# Designing a minibinder for a Lactiplantibacillus plantarum tail assembly chaperone

The starting design is a 76-residue minibinder that lays one helix and several strands against a largely helical site on its target, a tail assembly chaperone from Lactiplantibacillus plantarum. All structures and binding outcomes here come from computed predictions, not measurements.

Target sequence: MENLMIDGTTCTPKLNYAFANQVKKELSEKGRDGFDVLVDGLLDEDPDQIVNAYYYALAYFKRSQPSRDKVVEALEDTIFADDDKTNAAYSDIMQSLHADNFLARKLTSFVKGYNKIMDIMQKK

Starting binder: DRYRIEERDDRVQLILEIYPDEDTGTYTARATITNLNDDDGDVVIEVENIPPADPDLLFNVFFEGLKVLHRLRKAQ

A model of the two together, with the target as the first chain:
């Protein structure tokens, strides 16, 4: 995931416990975990889920967390300014979710199989 | 060495295959998505010449396959 420039500050996205907690709390729907909402939206190529992923990845700022509107503005200047970058962002966010051991446990079993194969291939 | 991952339910199947090209020292990734209830043929996504140190290209083939699988599941 790319760093965002917001109000002169370089904001590094972090897919940590704060991210996971805000996703669960704010994206969950009746009968659907917030992680399922996020992942399904990325697979549907819903740009709102690019915004949500970056916004919640800044949840570790706590009271200093940039607003969702500020995240949208930063994305409009960068990722959303280029169709190829926008299209690549869905895969980039999904790959970042798989790389984090804590969050990978919330993904489907097929995704876990992929990570196992990647680990085997890198050892060779 | 060939690697194969299968994701399947009673309606759709995704097979991801990853195998080496010994002549070039690269990998080929192939995602095959089948609608098990329809004879429309398979959707095939294939990328050749993936460097061993480029996990991003490999993940992109997998991600494209997941998108097709997801769309087929929603259509039913």
């Amino acid at each position: 995931m790319e760093n965002l420039m917001i109000d002169g500050t370089t904001c590094t996205p972090k897919l940590n416990y704060a991210f996971a907690n805000q996703v669960k709390k704010e994206l969950s729907e009746k009968g659907r975990d917030g992680f399922d909402v996020l992942v399904d939206g990325l697979l549907d190529e819903d740009p709102d889920q690019i915004v949500n992923a970056y916004y919640y990845a800044l949840a570790y700022f706590k009271r200093s967390q940039p607003s969702r509107d500020k995240v949208v503005e930063a994305l409009e200047d960068t990722i959303f300014a280029d169709d190829d970058k926008t299209n690549a962002a869905y895969s980039d966010i999904m790959q970042s979710l798989h790389a984090d051991n804590f969050l990978a446990r919330k993904l489907t079993s097929f995704v876990k199989g992929y990570n196992k194969i990647m680990d085997i291939m890198q050892k060779k | 060495d060939r690697y194969r991952i299968e994701e399947r339910d009673d309606r759709v199947q995704l097979i991801l295959e990853i195998y080496p090209d010994e002549d070039t020292g690269t990998y080929t990734a192939r995602a095959t998505i089948t609608n098990l209830n329809d004879d429309d043929g398979d959707v095939v996504i294939e990328v050749e010449n993936i460097p061993p140190a480029d996990p991003d290209l490999l993940f992109n083939v997998f991600f494209e396959g997941l998108k097709v699988l997801h769309r087929l599941r929603k259509a039913q």

The binder's strands cover a hydrophobic stretch of the target formed by Phe110, Tyr114, Ile117 and Met121. From the binder's helix, Leu58 and Phe62 join them, while Phe59 and Phe63 settle around target Met94. Farther along, binder Lys67 and Lys74 form salt bridges with target Glu45 and Asp44, respectively. Each variant is built from and compared with the current lead, the best design up to that point.

1. What does glutamate in place of Pro55, in the binder's helix, do? The variant scores above the starting design and becomes the current lead. Glutamate keeps proline's contact with target Met118 and adds a hydrogen bond to target Gln122. A proline side chain cannot make that bond, which plausibly explains the gain.

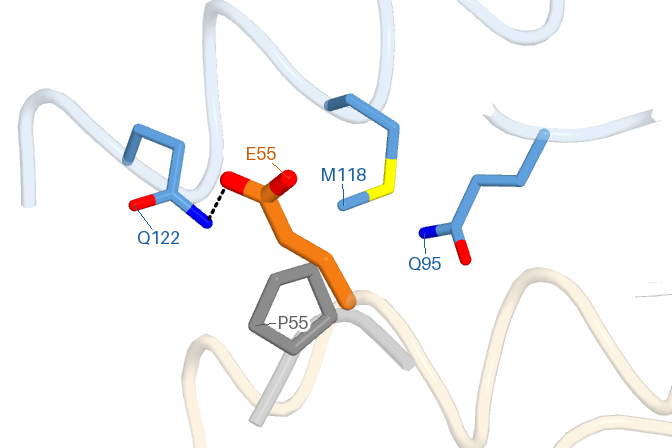
Glutamate (orange) in place of binder Pro55 (gray), with target Gln95, Met118 and Gln122 in blue. Here and below, any dashes link polar atoms that lie close in one sampled model; the description keeps to bonds found in a majority of the models.

2. How does arginine in place of Tyr27, on the binder's third strand, fare? It scores far below the current lead. Tyrosine rests against target Met121, whereas arginine finds no steady partner, perhaps because its charge suits that nonpolar spot poorly. The binder shifts, and its Tyr3 and Ile5 lose contacts too.

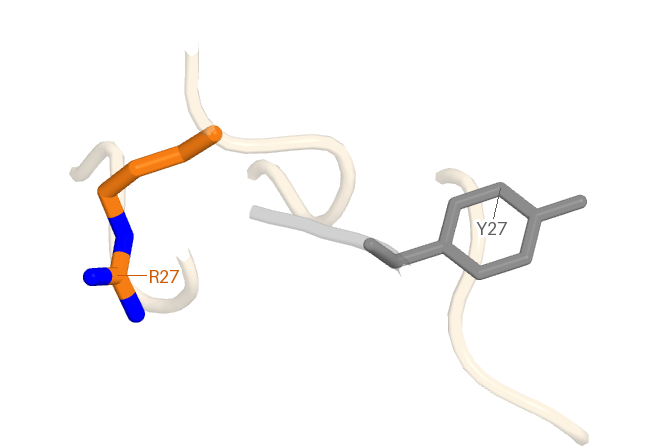
Arginine in place of binder Tyr27, with the earlier binder overlaid on the new pose.

3. What about glutamate in place of Tyr3, in a binder loop, with isoleucine in place of helix residue Leu58? The predicted effect is negative. Tyrosine covers target Ile117, Ile120 and Met121, but glutamate reaches only Ile120. Isoleucine trades target Met118 for Ile117. Reduced hydrophobic cover may be the cost, though neither mutation is tested alone.

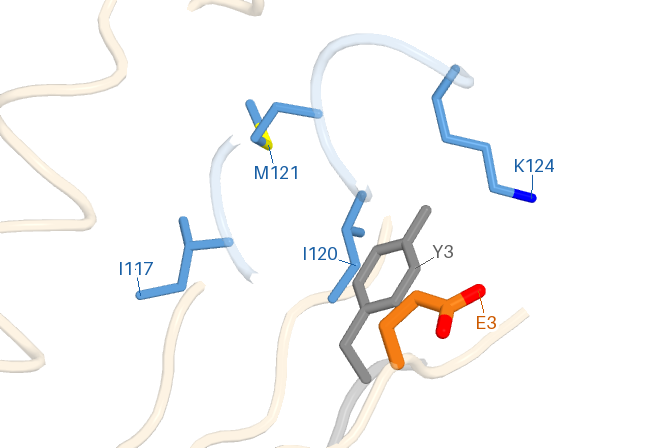
Glutamate in place of binder Tyr3, with target Ile117, Ile120 and Met121.

4. Where does the binder stand with leucine in place of Ile18, on its second strand, and histidine in place of helix residue Asp56? It scores above the current lead, and both mutations are kept. Leucine touches target Ile117 as well as Met121, and histidine lies against target Gln95 while preserving the hydrogen bond to it. Either closer fit could outweigh the loss of binder Glu55's bond to target Gln122.

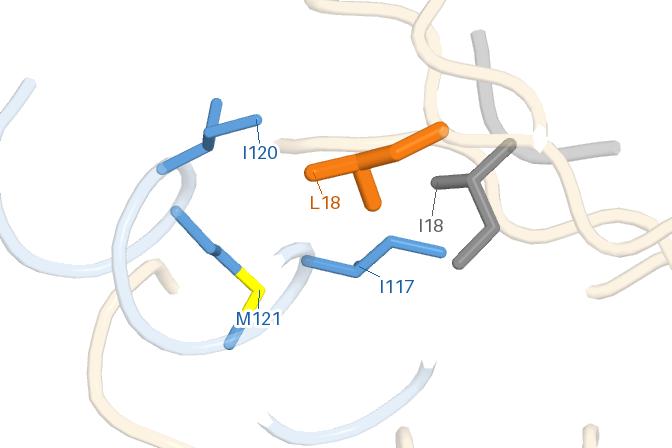
Leucine in place of binder Ile18, with target Ile117, Ile120 and Met121.

5. What follows from aspartate in place of Glu55 and arginine in place of Lys67, both in the binder's helix? The pair scores below the current lead. Aspartate keeps glutamate's contacts and adds a backbone hydrogen bond to target Gln95. Arginine retains the salt bridge to target Glu45 but leaves target Leu43, a possible cost even though the charge is unchanged.

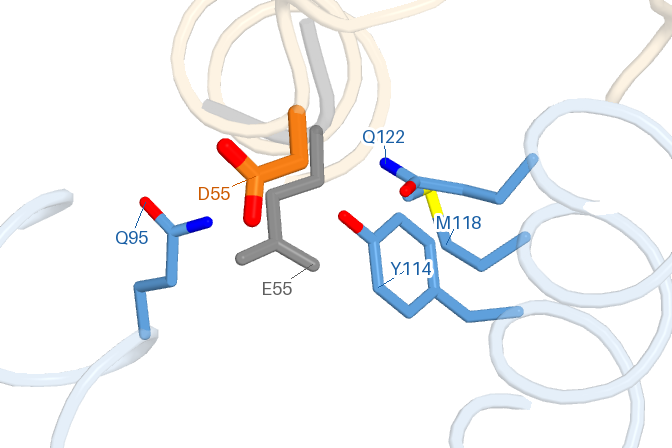
Aspartate in place of binder Glu55, with target Gln95, Tyr114 and Met118.

6. How does the binder's second strand take phenylalanine in place of Leu16? The predicted effect is negative. Leucine meets target Phe110, while the ring meets target Ile117 instead. Binder Leu18 loses that same Ile117, and binder Glu55 and Leu58 lose target Tyr114, suggesting that the extra bulk displaces neighbours.

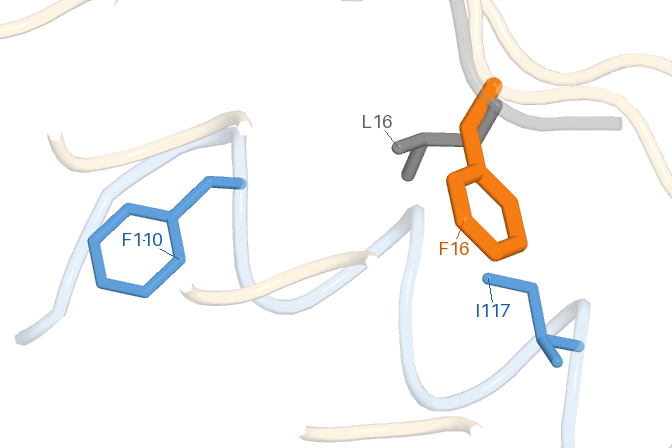
Phenylalanine in place of binder Leu16, with target Phe110 and Ile117.

7. What happens with aspartate in place of both Pro52, in a binder loop, and helix residue His56? This variant scores below the current lead. Position 52 hardly reaches the target in either form. Asp56 still hydrogen bonds to target Gln95 but lacks histidine's broader contact, and binder Glu55 loses its backbone bond to target Tyr114. Either mutation could be responsible.

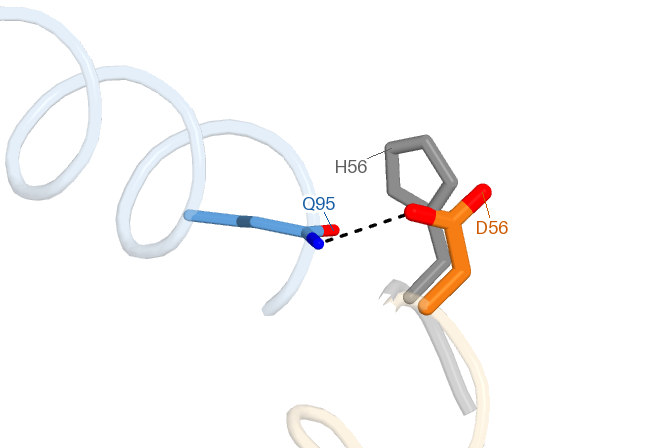
Aspartate in place of binder His56, with target Gln95.

8. And alanine in place of the binder's Pro52, alone? Its predicted effect is negative. Proline only grazes target Met121 and Gln122, and alanine only Met121. Binder Leu18 loses target Ile117, and binder Glu55 exchanges its bond to target Tyr114 for one to Gln122. Proline's rigidity may help position these residues.

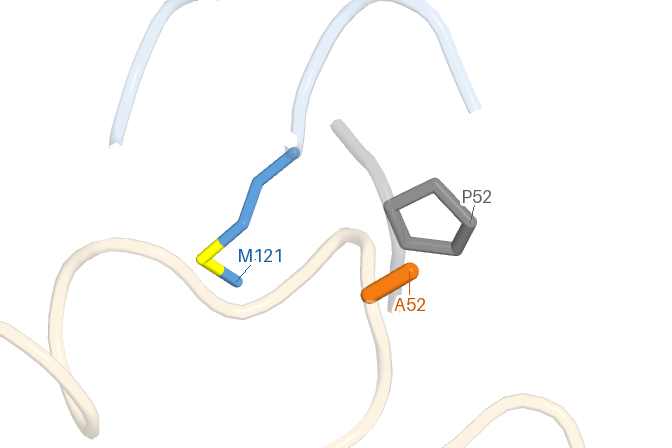
Alanine in place of binder Pro52, with target Met121.

9. What comes of alanine in place of both Ile5, on the binder's first strand, and helix residue Phe62? The variant scores far above the current lead and replaces it. Both positions give up target Ile117, but Ala5 now meets target Phe110 and Tyr114 alongside Gly113, and Ala62 keeps both rings. Binder Glu7 and Leu14 regain target Phe110, and Glu7 adds target Leu107. Smaller side chains may let the strands sit closer, though the credit belongs to the pair.

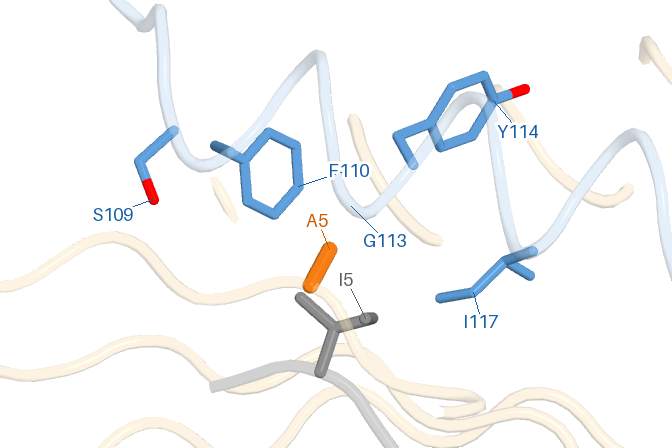
Alanine in place of binder Ile5, with target Phe110, Gly113, Tyr114 and Ile117.

10. How does valine in place of Tyr27, on the binder's third strand, compare? It scores below the current lead. Valine still touches target Met121, and binder Tyr3 and Pro52 gain contacts. However, binder Ala5, Glu7 and Leu16 lose target Tyr114, Leu107 and Ile117, respectively, so a ring here may help keep the strands seated.

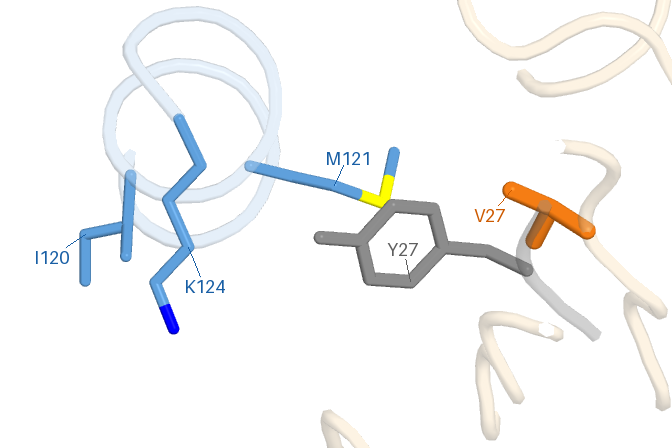
Valine in place of binder Tyr27, with target Ile120, Met121 and Lys124.

11. What if the binder has methionine in place of Glu7, on its first strand, and alanine in place of loop residue Pro52? The predicted effect is strongly negative. Methionine keeps target Phe110 but loses Leu107, and binder Ala5 parts from target Tyr114. Ala52 remains at the fringe and is already unfavorable in an earlier lead, so methionine cannot be assigned the whole drop.

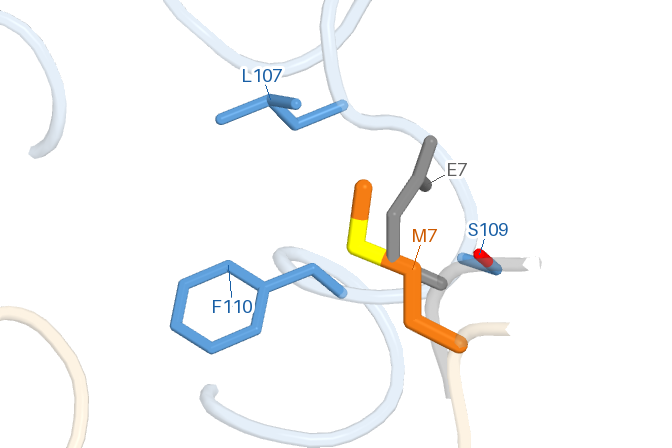
Methionine in place of binder Glu7, with target Leu107, Ser109 and Phe110.

12. With Ala5 and Ala62 now in the binder, what does phenylalanine in place of Leu16 do? Once more it scores below the current lead. The ring matches leucine's contacts with target Phe110, Tyr114 and Ile117, but binder Leu58 loses the latter two. Crowding again seems likely, and new hydrogen bonds elsewhere, to target Ser109 and Lys124, do not compensate.

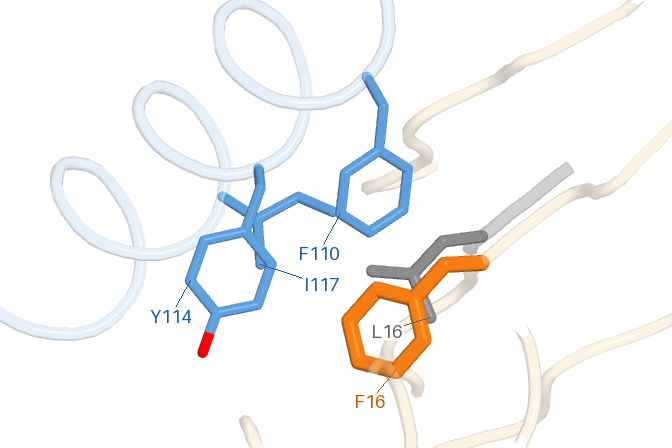
Phenylalanine in place of binder Leu16, with target Phe110, Tyr114 and Ile117.

13. How do the binder's strands respond to aspartate in place of Glu7 and serine in place of Leu18? Together they score far below the current lead. Glutamate lies along target Leu107 and Phe110, and leucine along target Ile117 and Met121, whereas their replacements only skim the surface. The binder moves, and its Ala5 and Leu14 lose target Phe110. Short polar side chains probably cannot cover these hydrophobic patches.

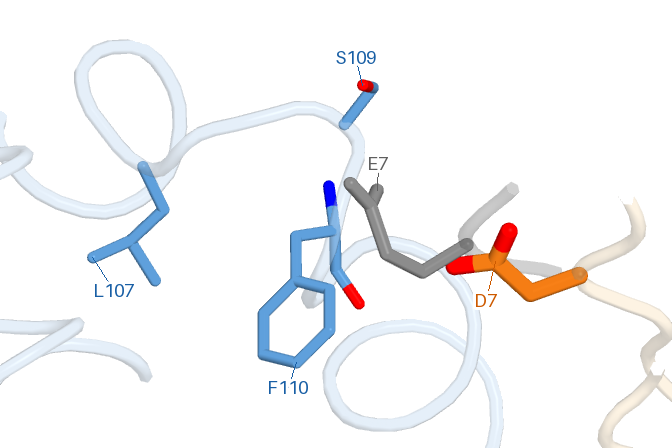
Aspartate in place of binder Glu7, with target Leu107, Ser109 and Phe110.

14. What results from histidine in place of Glu55 and phenylalanine in place of Lys67, along the binder's helix? The predicted effect is negative. Histidine preserves the contact with target Met118 and the hydrogen bond to Gln122. Phenylalanine touches target Glu45 but cannot form lysine's salt bridge, and it loses target Leu43, making it the likelier cause.

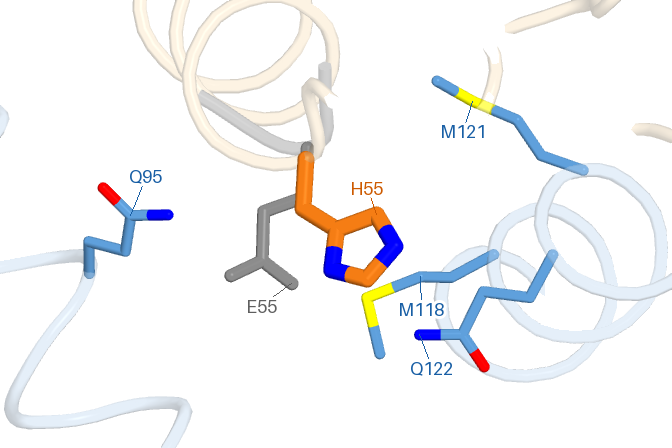
Histidine in place of binder Glu55, with target Met118 and Gln122.

15. What about aspartate in place of Leu16 with serine in place of Ile50, on the binder's second and fourth strands? The variant scores far below the current lead. It cannot be placed reliably on the target, so its contacts are unknown. Leu16 faces target Phe110, Tyr114 and Ile117, where burying a charge would probably be costly. Ile50 only brushes target Met121 but might support the binder's fold.

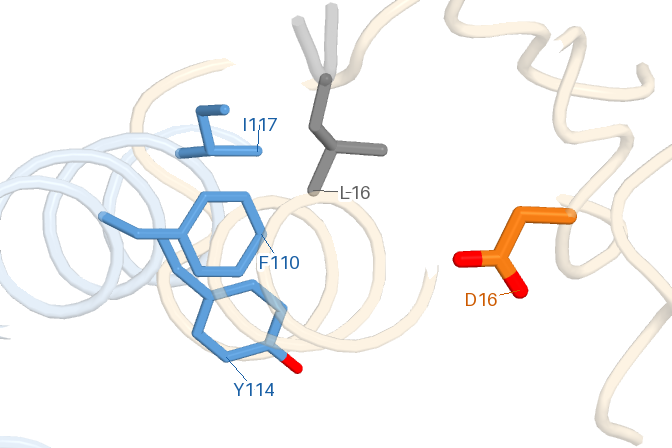
Aspartate in place of binder Leu16, overlaid on the earlier pose, with target Phe110, Tyr114 and Ile117.

16. How does lysine in place of His56, in the binder's helix, perform? It scores about level with the current lead, which keeps histidine. Lysine gives up the hydrogen bond to target Gln95 and scarcely reaches that residue, so this bond appears dispensable.

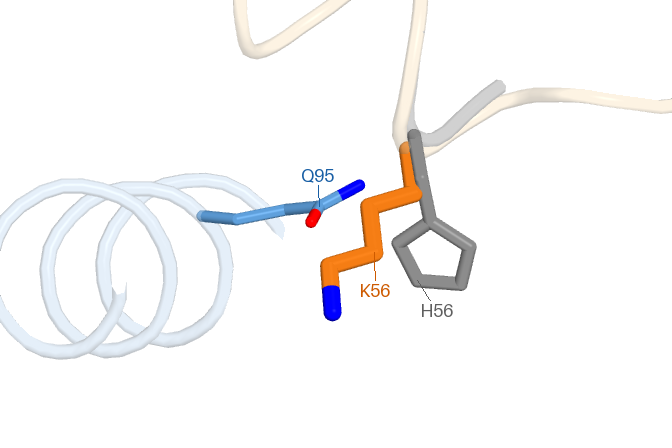
Lysine in place of binder His56, with target Gln95.

17. What is the effect of methionine in place of Leu58, in the same helix? The predicted effect is strongly negative. Leucine nestles among target Tyr114, Ile117, Met118 and Met121, while methionine reaches only Met121 and Lys124. The binder shifts, and its Ala5 loses target Phe110, Gly113 and Tyr114. Both side chains are hydrophobic, so leucine's shape seems to matter.

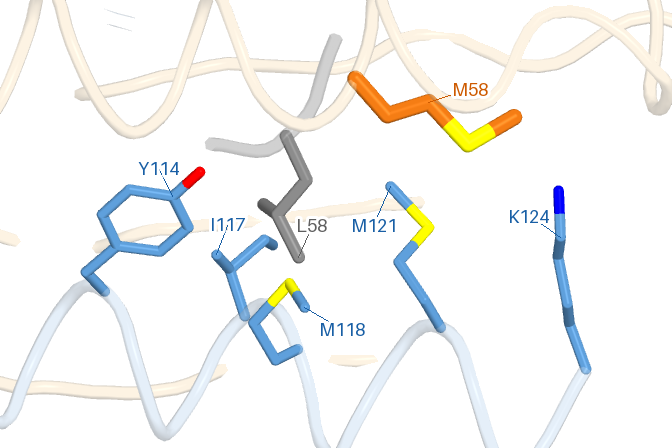
Methionine in place of binder Leu58, with target Tyr114, Ile117, Met118, Met121 and Lys124.

18. What if the binder's helix carries phenylalanine in place of Leu58 and tyrosine in place of Phe59? It scores far below the current lead. Both keep their target neighbours, though Tyr59 hydrogen bonds to target His98 and drops the backbone bond to Tyr114. Binder Ala5 and Leu16 lose target Tyr114, and binder Ala62 loses target Phe110, as though the added bulk props the surfaces apart.

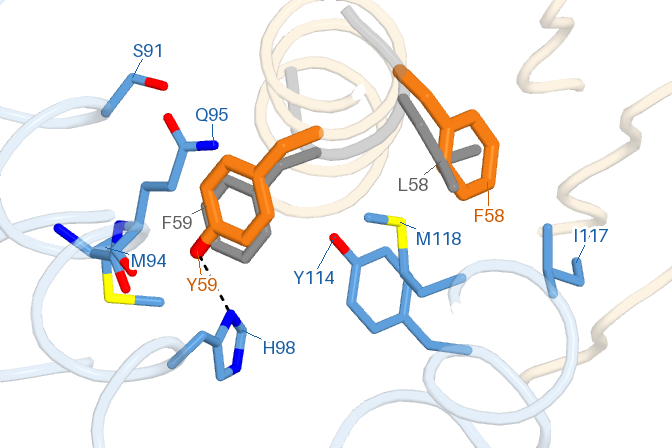
Phenylalanine and tyrosine in place of binder Leu58 and Phe59, with target Met94, His98, Tyr114 and Met118.

19. How does the binder fare with phenylalanine in place of strand residue Tyr27 and arginine in place of loop residue Asp54? The predicted effect is roughly neutral, and the current lead stands. Phenylalanine maintains the contact with target Met121, which position 54 only grazes either way, while binder His56 loses its bond to target Gln95. The tyrosine hydroxyl appears unnecessary.

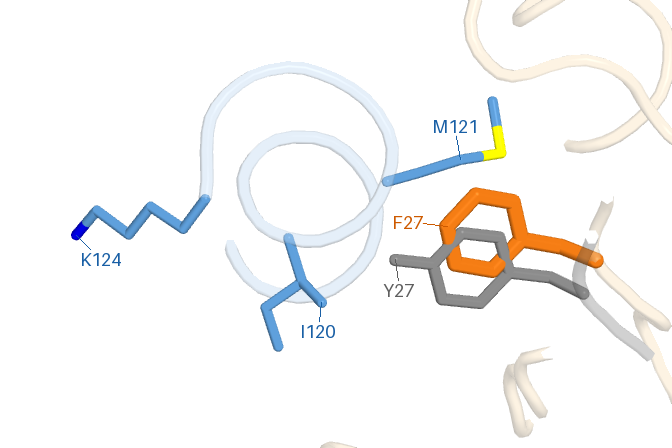
Phenylalanine in place of binder Tyr27, with target Ile120, Met121 and Lys124.

The best design overall is variant 9, which carries Ala5, Leu18, Glu55, His56 and Ala62. It scores far above the starting design, and its interface is predicted with confidence.

Final binder: DRYRAEERDDRVQLILELYPDEDTGTYTARATITNLNDDDGDVVIEVENIPPADEHLLFNVAFEGLKVLHRLRKAQ

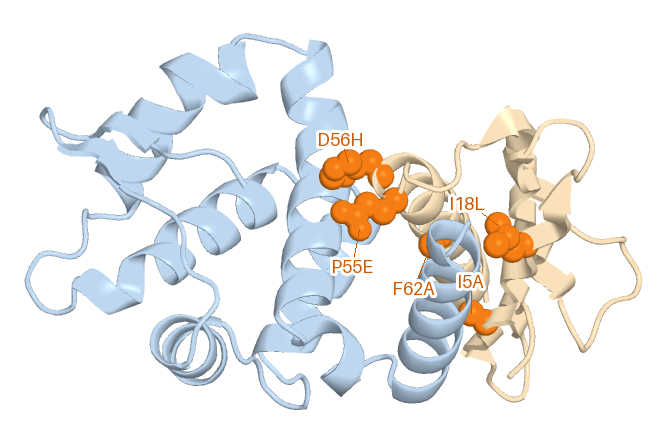
The final complex, with the target pale blue, the binder pale orange and the mutated side chains as orange spheres.

The predictions favor a close hydrophobic fit along target Phe110, Tyr114, Ile117, Met118 and Met121. On the binder, that means small side chains at 5 and 62 together, leucines at 16, 18 and 58, and an aromatic ring at 27. Binder Phe59 and Phe63 cover the patch around target Met94, although neither is varied alone.

Around this core, the predictions favor binder Glu7 reaching target Leu107, binder Glu55 within hydrogen-bonding range of target Gln122, and binder Lys67 paired with target Glu45. Proline is preferred at binder position 52, while 56 accepts histidine or lysine. The binder changes to avoid, by these predictions, are extra bulk at 16, reshaping Leu58, removing the ring at 27, and putting charged or small polar side chains at 16 and 18. Several of these preferences rest on paired mutations, so they are less certain for each position alone.